The target is a glutaredoxin from Pseudomonadota.

Target sequence: MAIVTMYYSDSCPFCKNAEKLLLSKGVEVDKIDTQQEPERFADIIAQIGSDSVPQIFIDGKHIGGFDDLSELDMDDELEPMLGLS

Starting nanobody, numbered sequentially along the chain: QVQLQESGGGLVQPGGSLRLSCAASGSISEFSIMGWYRQDPGKGRELVALILRSGEPLYAGSVKGRFTISRDNAKNTVYLEMSSLKPEDTAVYYCNAKRRSGGYDSENFWGQGTQVTVSS

In silico complex, binder last:
């Protein structure tokens, strides 16, 4: 089972969609509230060059936002990346 | 070479207000994120506020509701408006900017700092 991390905010509608998709695969999501951990989010923004949410990492690999996650799922690539057969 | 210059610090009574400015020598649109940190003597720097490229602010819990960060891209300046100041806000305040430097590396730029003292 992969370690899934998602940076989110309470005002982010796509964050709920991303979480629902990941939970539908039976994985746990380590959610990081950008308002509660702003320094941690600042480091990610500097690393990836984007300040949008959600930002999703699987086993430390940057996936992107909901559109990127959804695209992987539609291409049948998401489950293998999560360690699900 | 990017230079950051803070101004607006000073001595103020509890409950007072100050506005800090951070002027950049170049375009601030090139930074992934800018913000303010503060430091007491003998301690590490702690985050105060961040301003995203989108203009969305993020705040440390201790200043939320009292401080406002904003940016003016045309003036290449970031502001920190501080109100309801408390003695525990006394610190040197530093402007910070971060830029992606290739791959997943980043550069940090710091100003020289401006002293804020909240005392009777």
């Amino acid at each position: 089972m992969a370690i899934v991390t998602m940076y989110y905010s309470d005002s982010c509608p796509f964050c709920k969609n991303a979480e629902k998709l990941l939970l539908s695969k039976g994985v746990e999501v380590d959610k990081i509230d950008t308002q509660q951990e702003p320094e941690r989010f600042a480091d990610i923004i500097a690393q990836i060059g984007s300040d949008s949410v959600p930002q999703i990492f699987i086993d430390g690999k940057h996936i992107g936002g909901f559109d990127d996650l959804s695209e992987l799922d539609m291409d049948d690539e998401l489950e293998p990346m999560l360690g699900l057969s | 070479q990017v230079q950051l210059q803070e101004s607006g610090g000073g001595l103020v009574q509890p409950g007072g207000s100050l506005r800090l400015s951070c002027a950049a020598s170049g375009s601030i649109s090139e930074f992934s994120i800018m913000g303010w940190y503060r430091q007491d003597p003998g301690k590490g720097r702690e985050l105060v506020a961040l301003i995203l490229r989108s203009g969305e602010p993020l705040y440390a819990g201790s200043v939320k509701g009292r401080f406002t960060i904003s940016r003016d891209n045309a003036k290449n300046t970031v502001y920190l408006e501080m109100s309801s100041l408390k003695p525990e806000d006394t610190a040197v305040y530093y402007c910070n900017a971060k830029r992606r430097s290739g791959g997943y590396d980043s550069e940090n730029f710091w100003g020289q700092g401006t002293q804020v003292t909240v005392s009777s």

All structures and binding effects described here are computational predictions, not measurements.

## Candidate 1: Ser54 to asparagine

Carrying asparagine in place of Ser54, the binder is predicted to bind less well than the template, the best design so far. Ser54, in CDR2, only grazes the target's Asp51. The variant has no reliable docked structure, so the cause is uncertain, though the larger amide may fit this loop poorly.

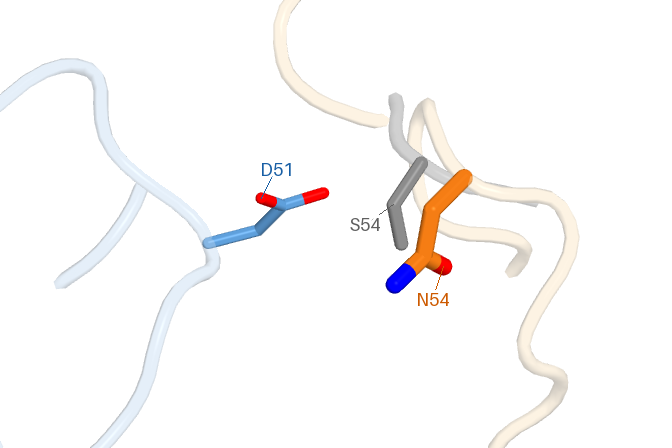
Asparagine in place of Ser54 near Asp51, with the old side chain gray, the new one orange and the target blue. Each close-up shows one of several predicted models, with close polar atoms joined by dashes; only those that persist from model to model count as bonds in the text.

## Candidate 2: Ser32 to methionine

With methionine in place of Ser32, predicted binding parallels the template's. This CDR1 serine brushes the target's Ile45, Ala46 and Gly49, whereas the longer methionine packs against Ile45, Gly49 and Ser50. Meanwhile, the binder's Ile33 loses Ile45 and its Leu58 loses Phe41. Gains and losses appear to cancel, and the template stays.

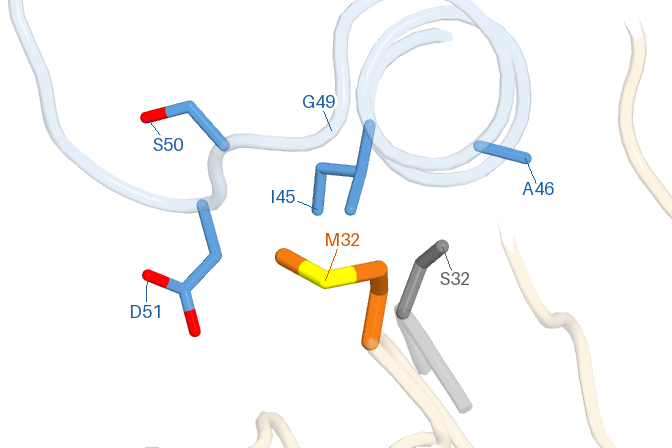
Methionine in place of Ser32, with the target's Ile45, Ala46, Gly49, Ser50 and Asp51.

## Candidate 3: Ile33 to tyrosine

Tyrosine in place of Ile33 leaves the nanobody a weaker predicted binder. The CDR1 isoleucine rests on Ala42 and Ile45, a nonpolar patch on a target helix. The variant cannot be placed confidently, perhaps because the aromatic ring is too bulky there. Ile33 stays.

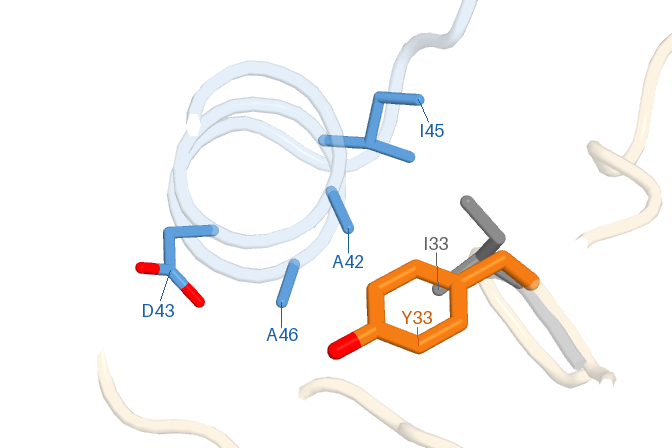
Tyrosine in place of Ile33, laid onto the earlier pose beside the target's Ala42, Asp43, Ile45 and Ala46.

## Candidate 4: Ser54 to lysine

With lysine in place of Ser54, predicted recognition of the target is poorer. Lysine might in principle turn serine's slight contact with the target's Asp51 into a salt bridge, but no dependable complex emerges. A nearby opposite charge is evidently not enough, and serine remains.

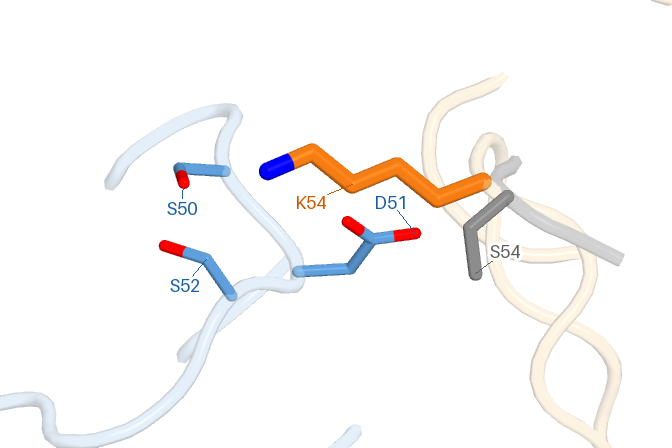
Lysine in place of Ser54, laid onto the earlier pose near the target's Ser50, Asp51 and Ser52.

## Candidate 5: Arg100 to aspartate

Carrying aspartate in place of Arg100, the binder is impaired in predicted binding and is set aside. This CDR3 arginine packs against the target's Ile48 and hydrogen-bonds to its backbone. The variant's placement is uncertain, but a negative charge plausibly suits this acidic target poorly.

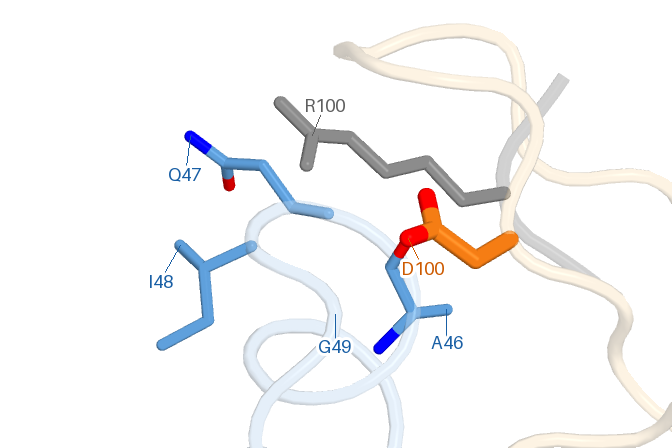
Aspartate in place of Arg100, with the target's Ala46, Gln47, Ile48 and Gly49.

## Candidate 6: Arg100 to tyrosine

The variant with tyrosine in place of Arg100 outperforms the template in predicted binding. Arginine's hydrogen bond disappears, but the ring lies along the target's Gln47, Ile48 and Gly49, and the binder's Ser106 gains a hydrogen bond to the Ala46 backbone. A neutral residue may let CDR3 settle better against the helix end. This becomes the template.

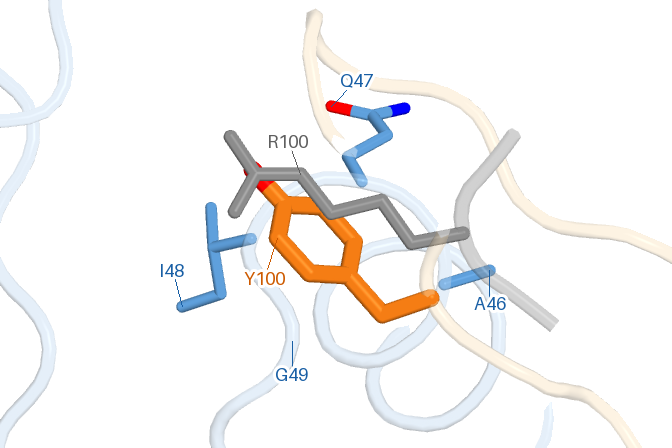
Tyrosine in place of Arg100, with the target's Ala46, Gln47, Ile48 and Gly49.

## Candidate 7: Tyr104 to arginine

Arginine in place of Tyr104 leaves a weaker binder in the prediction. The CDR3 tyrosine lies against the target's Gln47, while arginine finds no lasting partner. The flexible, charged chain seems a poor substitute for the phenolic ring, which is kept.

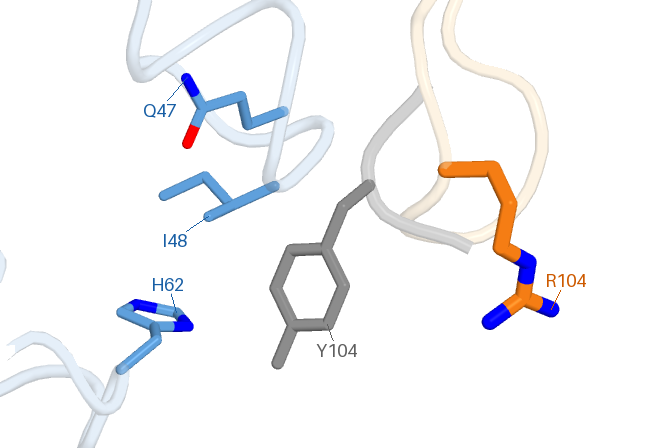
Arginine in place of Tyr104, with the target's Gln47, Ile48 and His62.

## Candidate 8: Leu52 to proline

With proline in place of Leu52, computed recognition is far poorer. The CDR2 leucine packs against the target's Asp51, and the variant has no trustworthy binding orientation. Proline restricts the backbone and lacks an amide hydrogen, so it may distort the loop where the binder's neighboring Arg53 bonds to Asp51. Leucine stays.

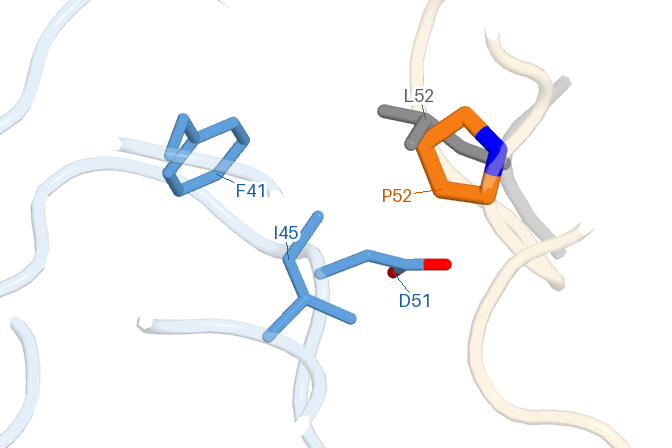
Proline in place of Leu52, with the target's Phe41, Ile45 and Asp51.

## Candidate 9: Leu58 to glutamine

Carrying glutamine in place of Leu58, the binder is predicted to be severely impaired. This CDR2 leucine nestles against the target's Gln35 and Pro38. The variant does not dock convincingly, possibly because a polar amide is costly to bury against proline's hydrocarbon ring. The template stands.

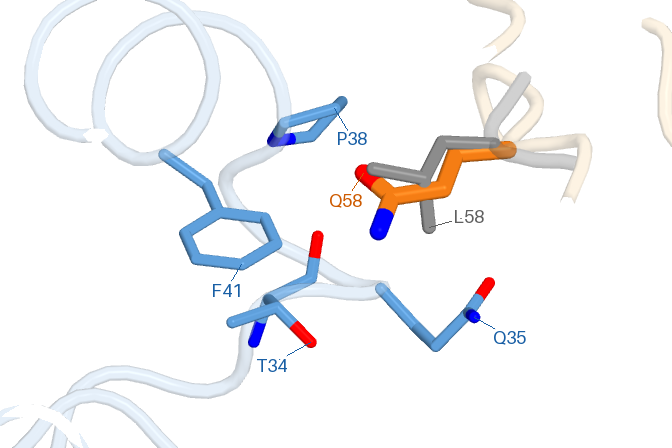
Glutamine in place of Leu58, with the target's Thr34, Gln35, Pro38 and Phe41.

## Candidate 10: Arg53 to serine

With serine in place of Arg53, modelled binding roughly matches the template's. Serine keeps this CDR2 position's backbone hydrogen bond to the target's Asp51 and adds a side-chain bond. The binder also shifts: its Ile33 trades Ala42 for Asp51 and its Tyr100 reaches Ser50, but its Leu50 leaves Pro38 and its Ser54 loses a backbone bond to Asp51. These changes seem to balance, and the mutation is not adopted here.

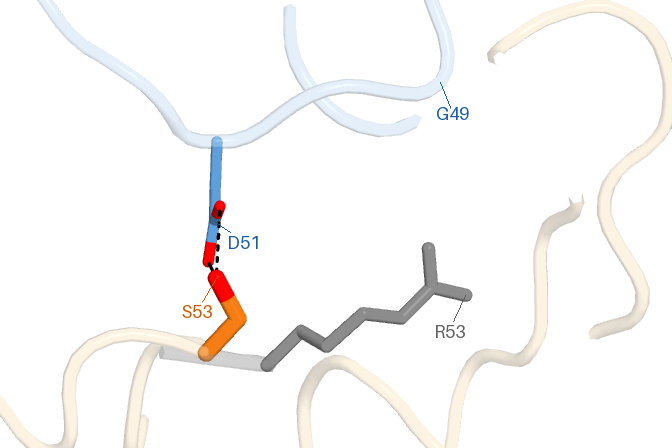
Serine in place of Arg53, with the target's Gly49 and Asp51.

## Candidate 11: Leu58 to tyrosine

Tyrosine in place of Leu58 leaves a much weaker predicted binder. Leucine's packing against the target's Gln35 and Pro38 gives way to an unreliable complex. Together with the glutamine result, this suggests that the site needs both leucine's nonpolar character and its moderate size. Leu58 remains.

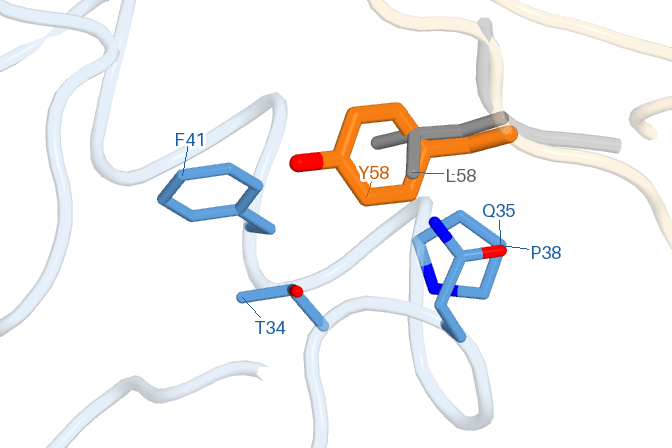
Tyrosine in place of Leu58, with the target's Thr34, Gln35, Pro38 and Phe41.

## Candidate 12: Ile33 to valine

With valine in place of Ile33, recognition is predicted to be poorer. One carbon shorter, valine only skims the target's Ala42 and Ile45, and the binder's Ser106 loses its bond to the Ala46 backbone. Isoleucine is retained, apparently having the right reach where tyrosine is too large and valine too small.

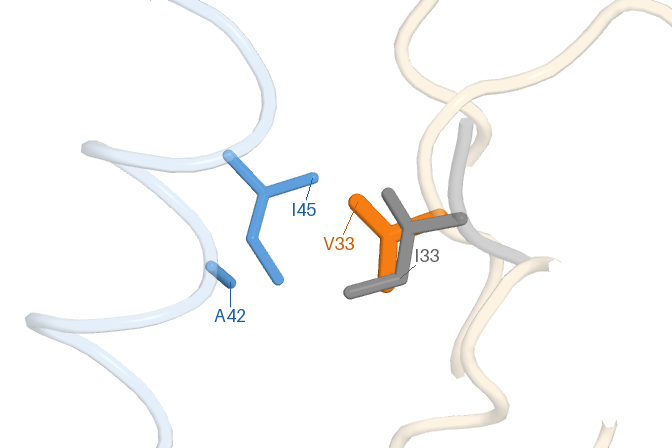
Valine in place of Ile33, with the target's Ala42 and Ile45.

## Candidate 13: Ser54 to glycine

Carrying glycine in place of Ser54, the binder loses predicted affinity. In the current template, the serine's backbone hydrogen-bonds to the target's Asp51. Glycine makes only glancing contact, and the bond from the binder's Ser106 to Ala46 also goes. Since larger and smaller replacements both do worse, serine may help shape the loop, and it stays.

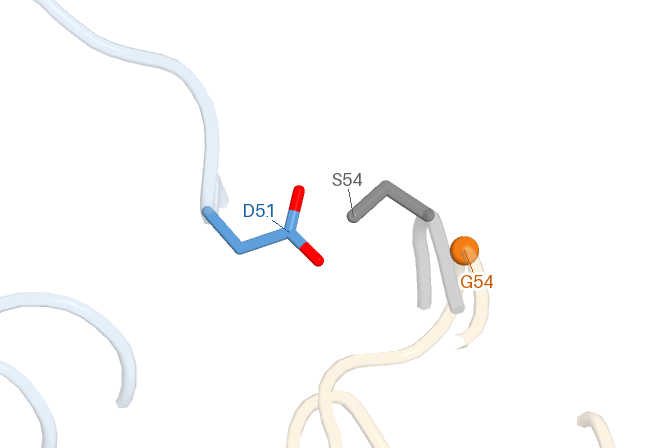
Glycine in place of Ser54, with the target's Asp51.

## Candidate 14: Tyr104 to phenylalanine

The variant with phenylalanine in place of Tyr104 underperforms the template in computed binding. Without the hydroxyl, the ring no longer holds against the target's Gln47, and the binder's Ser106 again loses its bond to Ala46. Tyrosine stays. Both ring and hydroxyl appear to matter, although the template's contacts reveal no partner for the hydroxyl.

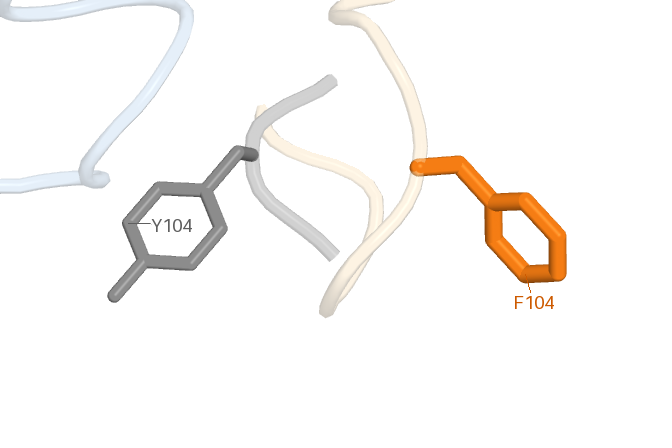
Phenylalanine in place of Tyr104, with the old binder laid onto the new pose and no target residue close enough to draw.

## Candidate 15: Lys98 to valine

Valine in place of Lys98 leaves a stronger predicted binder. The CDR3 lysine packs on the target's Ala46, whereas valine makes no persistent contact and the nanobody repositions. Its Ile33 moves from Ala42 and Ile45 to Asp51, its framework Leu47 exchanges Glu39 for Ala42, and its Arg53 packs against Asp51. The benefit is probably indirect, with the shorter side chain permitting a better seating. This is the new template.

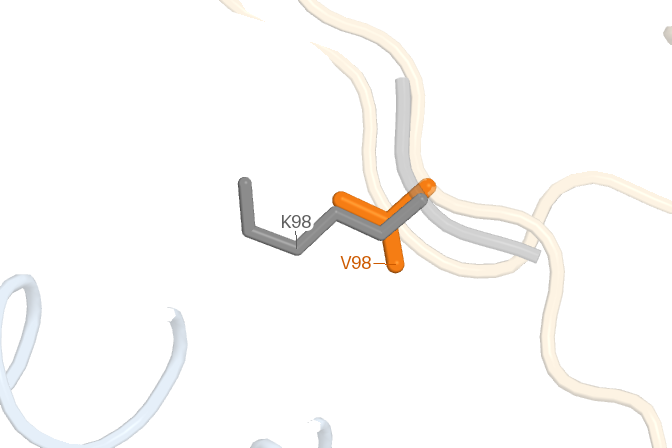
Valine in place of Lys98, with the old binder laid onto the new pose and no target residue close enough to draw.

## Candidate 16: Tyr59 to arginine

With arginine in place of Tyr59, predicted recognition is much poorer, and no credible complex forms. This CDR2 tyrosine has only marginal contact with the target's Pro38, too little to explain the loss. It may instead support the nanobody's own structure, and it is kept.

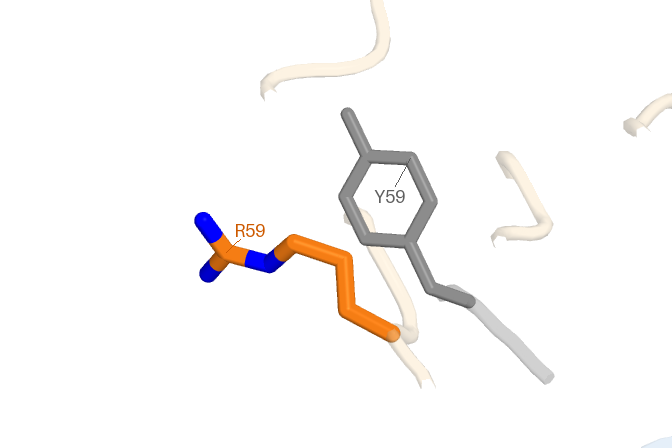
Arginine in place of Tyr59, with no target residue close enough to draw.

## Candidate 17: Arg53 to serine

Carrying serine in place of Arg53, the binder is now improved in predicted binding. Arginine's packing on the target's Asp51 is exchanged for a side-chain hydrogen bond, the backbone bond persists, and the binder's Tyr100 gains a bond to Asp51. The same mutation is neutral in candidate 10, so the seating that comes with Val98 probably lets the hydroxyl contribute without offsetting losses. Ser53 joins the template.

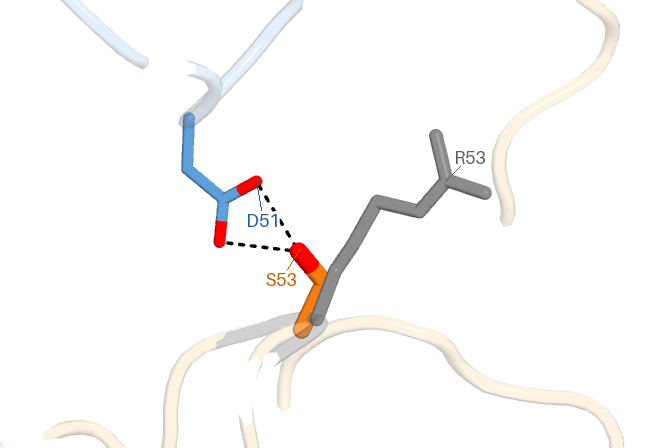
Serine in place of Arg53, with the target's Asp51.

## Candidate 18: Ile33 to asparagine

The variant with asparagine in place of Ile33 falls short of the template in predicted binding. Isoleucine packs against the target's Asp51, while asparagine only brushes it and Ile45. The binder's Leu52 gains Phe41 and its Tyr104 bonds to His62, but its Leu47 leaves Ala42, and its Gly61 and Tyr100 lose hydrogen bonds to Glu39 and Asp51, respectively. Isoleucine's nonpolar shape again seems the better fit, and it stays.

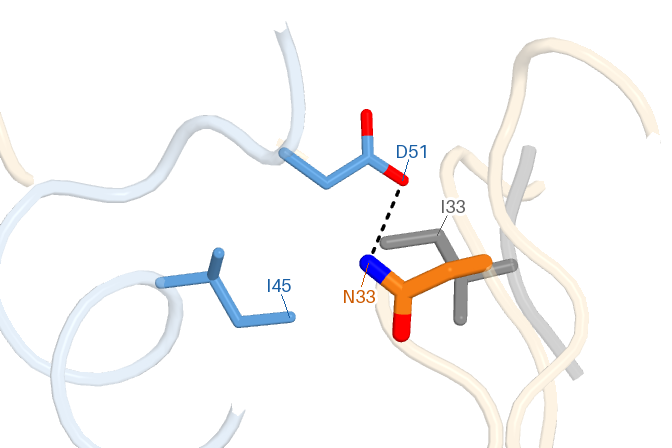
Asparagine in place of Ile33, with the target's Ile45 and Asp51.

## Candidate 19: Tyr100 to serine

Serine in place of Tyr100 leaves a stronger binder in the prediction. Tyrosine packs against the target's Ser50 and Asp51 and hydrogen-bonds to the latter, whereas serine scarcely reaches Gly49. The binder's Ile33 gains Ile45 and Ser50 and its Leu47 regains Glu39, while its Tyr104 leaves Ser50 and Gln55 and its Ser106 leaves Gly49. The contacts do not fully explain the gain, but in this seating a small neutral residue may make room for Ile33. The mutation is kept.

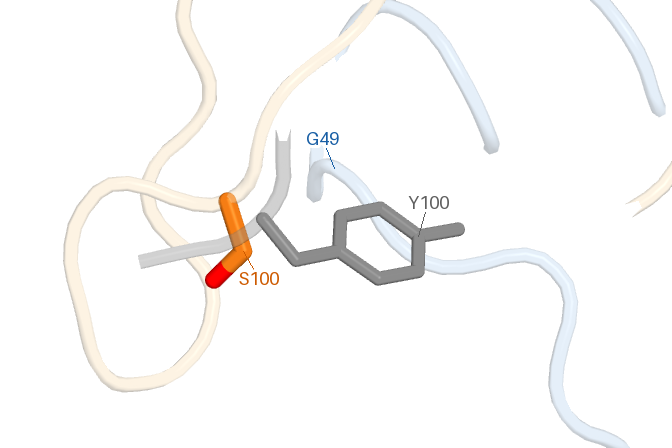
Serine in place of Tyr100, with the old binder laid onto the new pose and the target's Gly49.

## The final design

Candidate 19 is the best overall, with serine in place of Arg53, valine in place of Lys98 and serine in place of Arg100. It is predicted to bind far better than the starting nanobody, and its interface is modelled with confidence.

Final sequence: QVQLQESGGGLVQPGGSLRLSCAASGSISEFSIMGWYRQDPGKGRELVALILSSGEPLYAGSVKGRFTISRDNAKNTVYLEMSSLKPEDTAVYYCNAVRSSGGYDSENFWGQGTQVTVSS

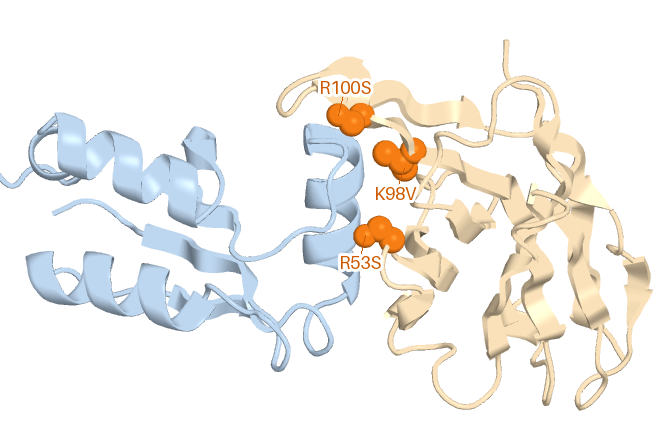
The final complex, with the target pale blue, the binder pale orange and the side chains that differ from the start as orange spheres.

## What the target wants

The predictions favor medium-sized aliphatic side chains along the target's helical face and its flanking loops. The binder's Leu58 covers Gln35, Pro38 and Phe41, its Leu47 and Leu50 meet at Ala42, and its Ile33 spans Ile45, Ser50 and Asp51. Only positions 33 and 58 of these are varied, and both disfavor polar and aromatic replacements, while even valine falls short at 33.

At the target's Asp51, the models favor a CDR2 with leucine at 52 for packing, serine at 53 for hydrogen bonding and serine at 54, probably for loop shape. In CDR3 they favor tyrosine at 104, which in the final complex packs against the target's Ile48, His62 and Gly64 and bonds to Asp68 and the Gly65 backbone. The binder's Ser106 and Asn108 bond to the target's backbone around Ala46. Small uncharged residues suit binder positions 98 and 100 in the final seating, apparently by letting their neighbors fit.

The predictions argue against proline at 52, aspartate at 100, phenylalanine at 104, and positive charges at 54, 59 or 104. Although the target is acidic, every retained position that differs from the start has lost a basic side chain, which suggests that shape and neutral hydrogen bonding count for more here than opposite charge.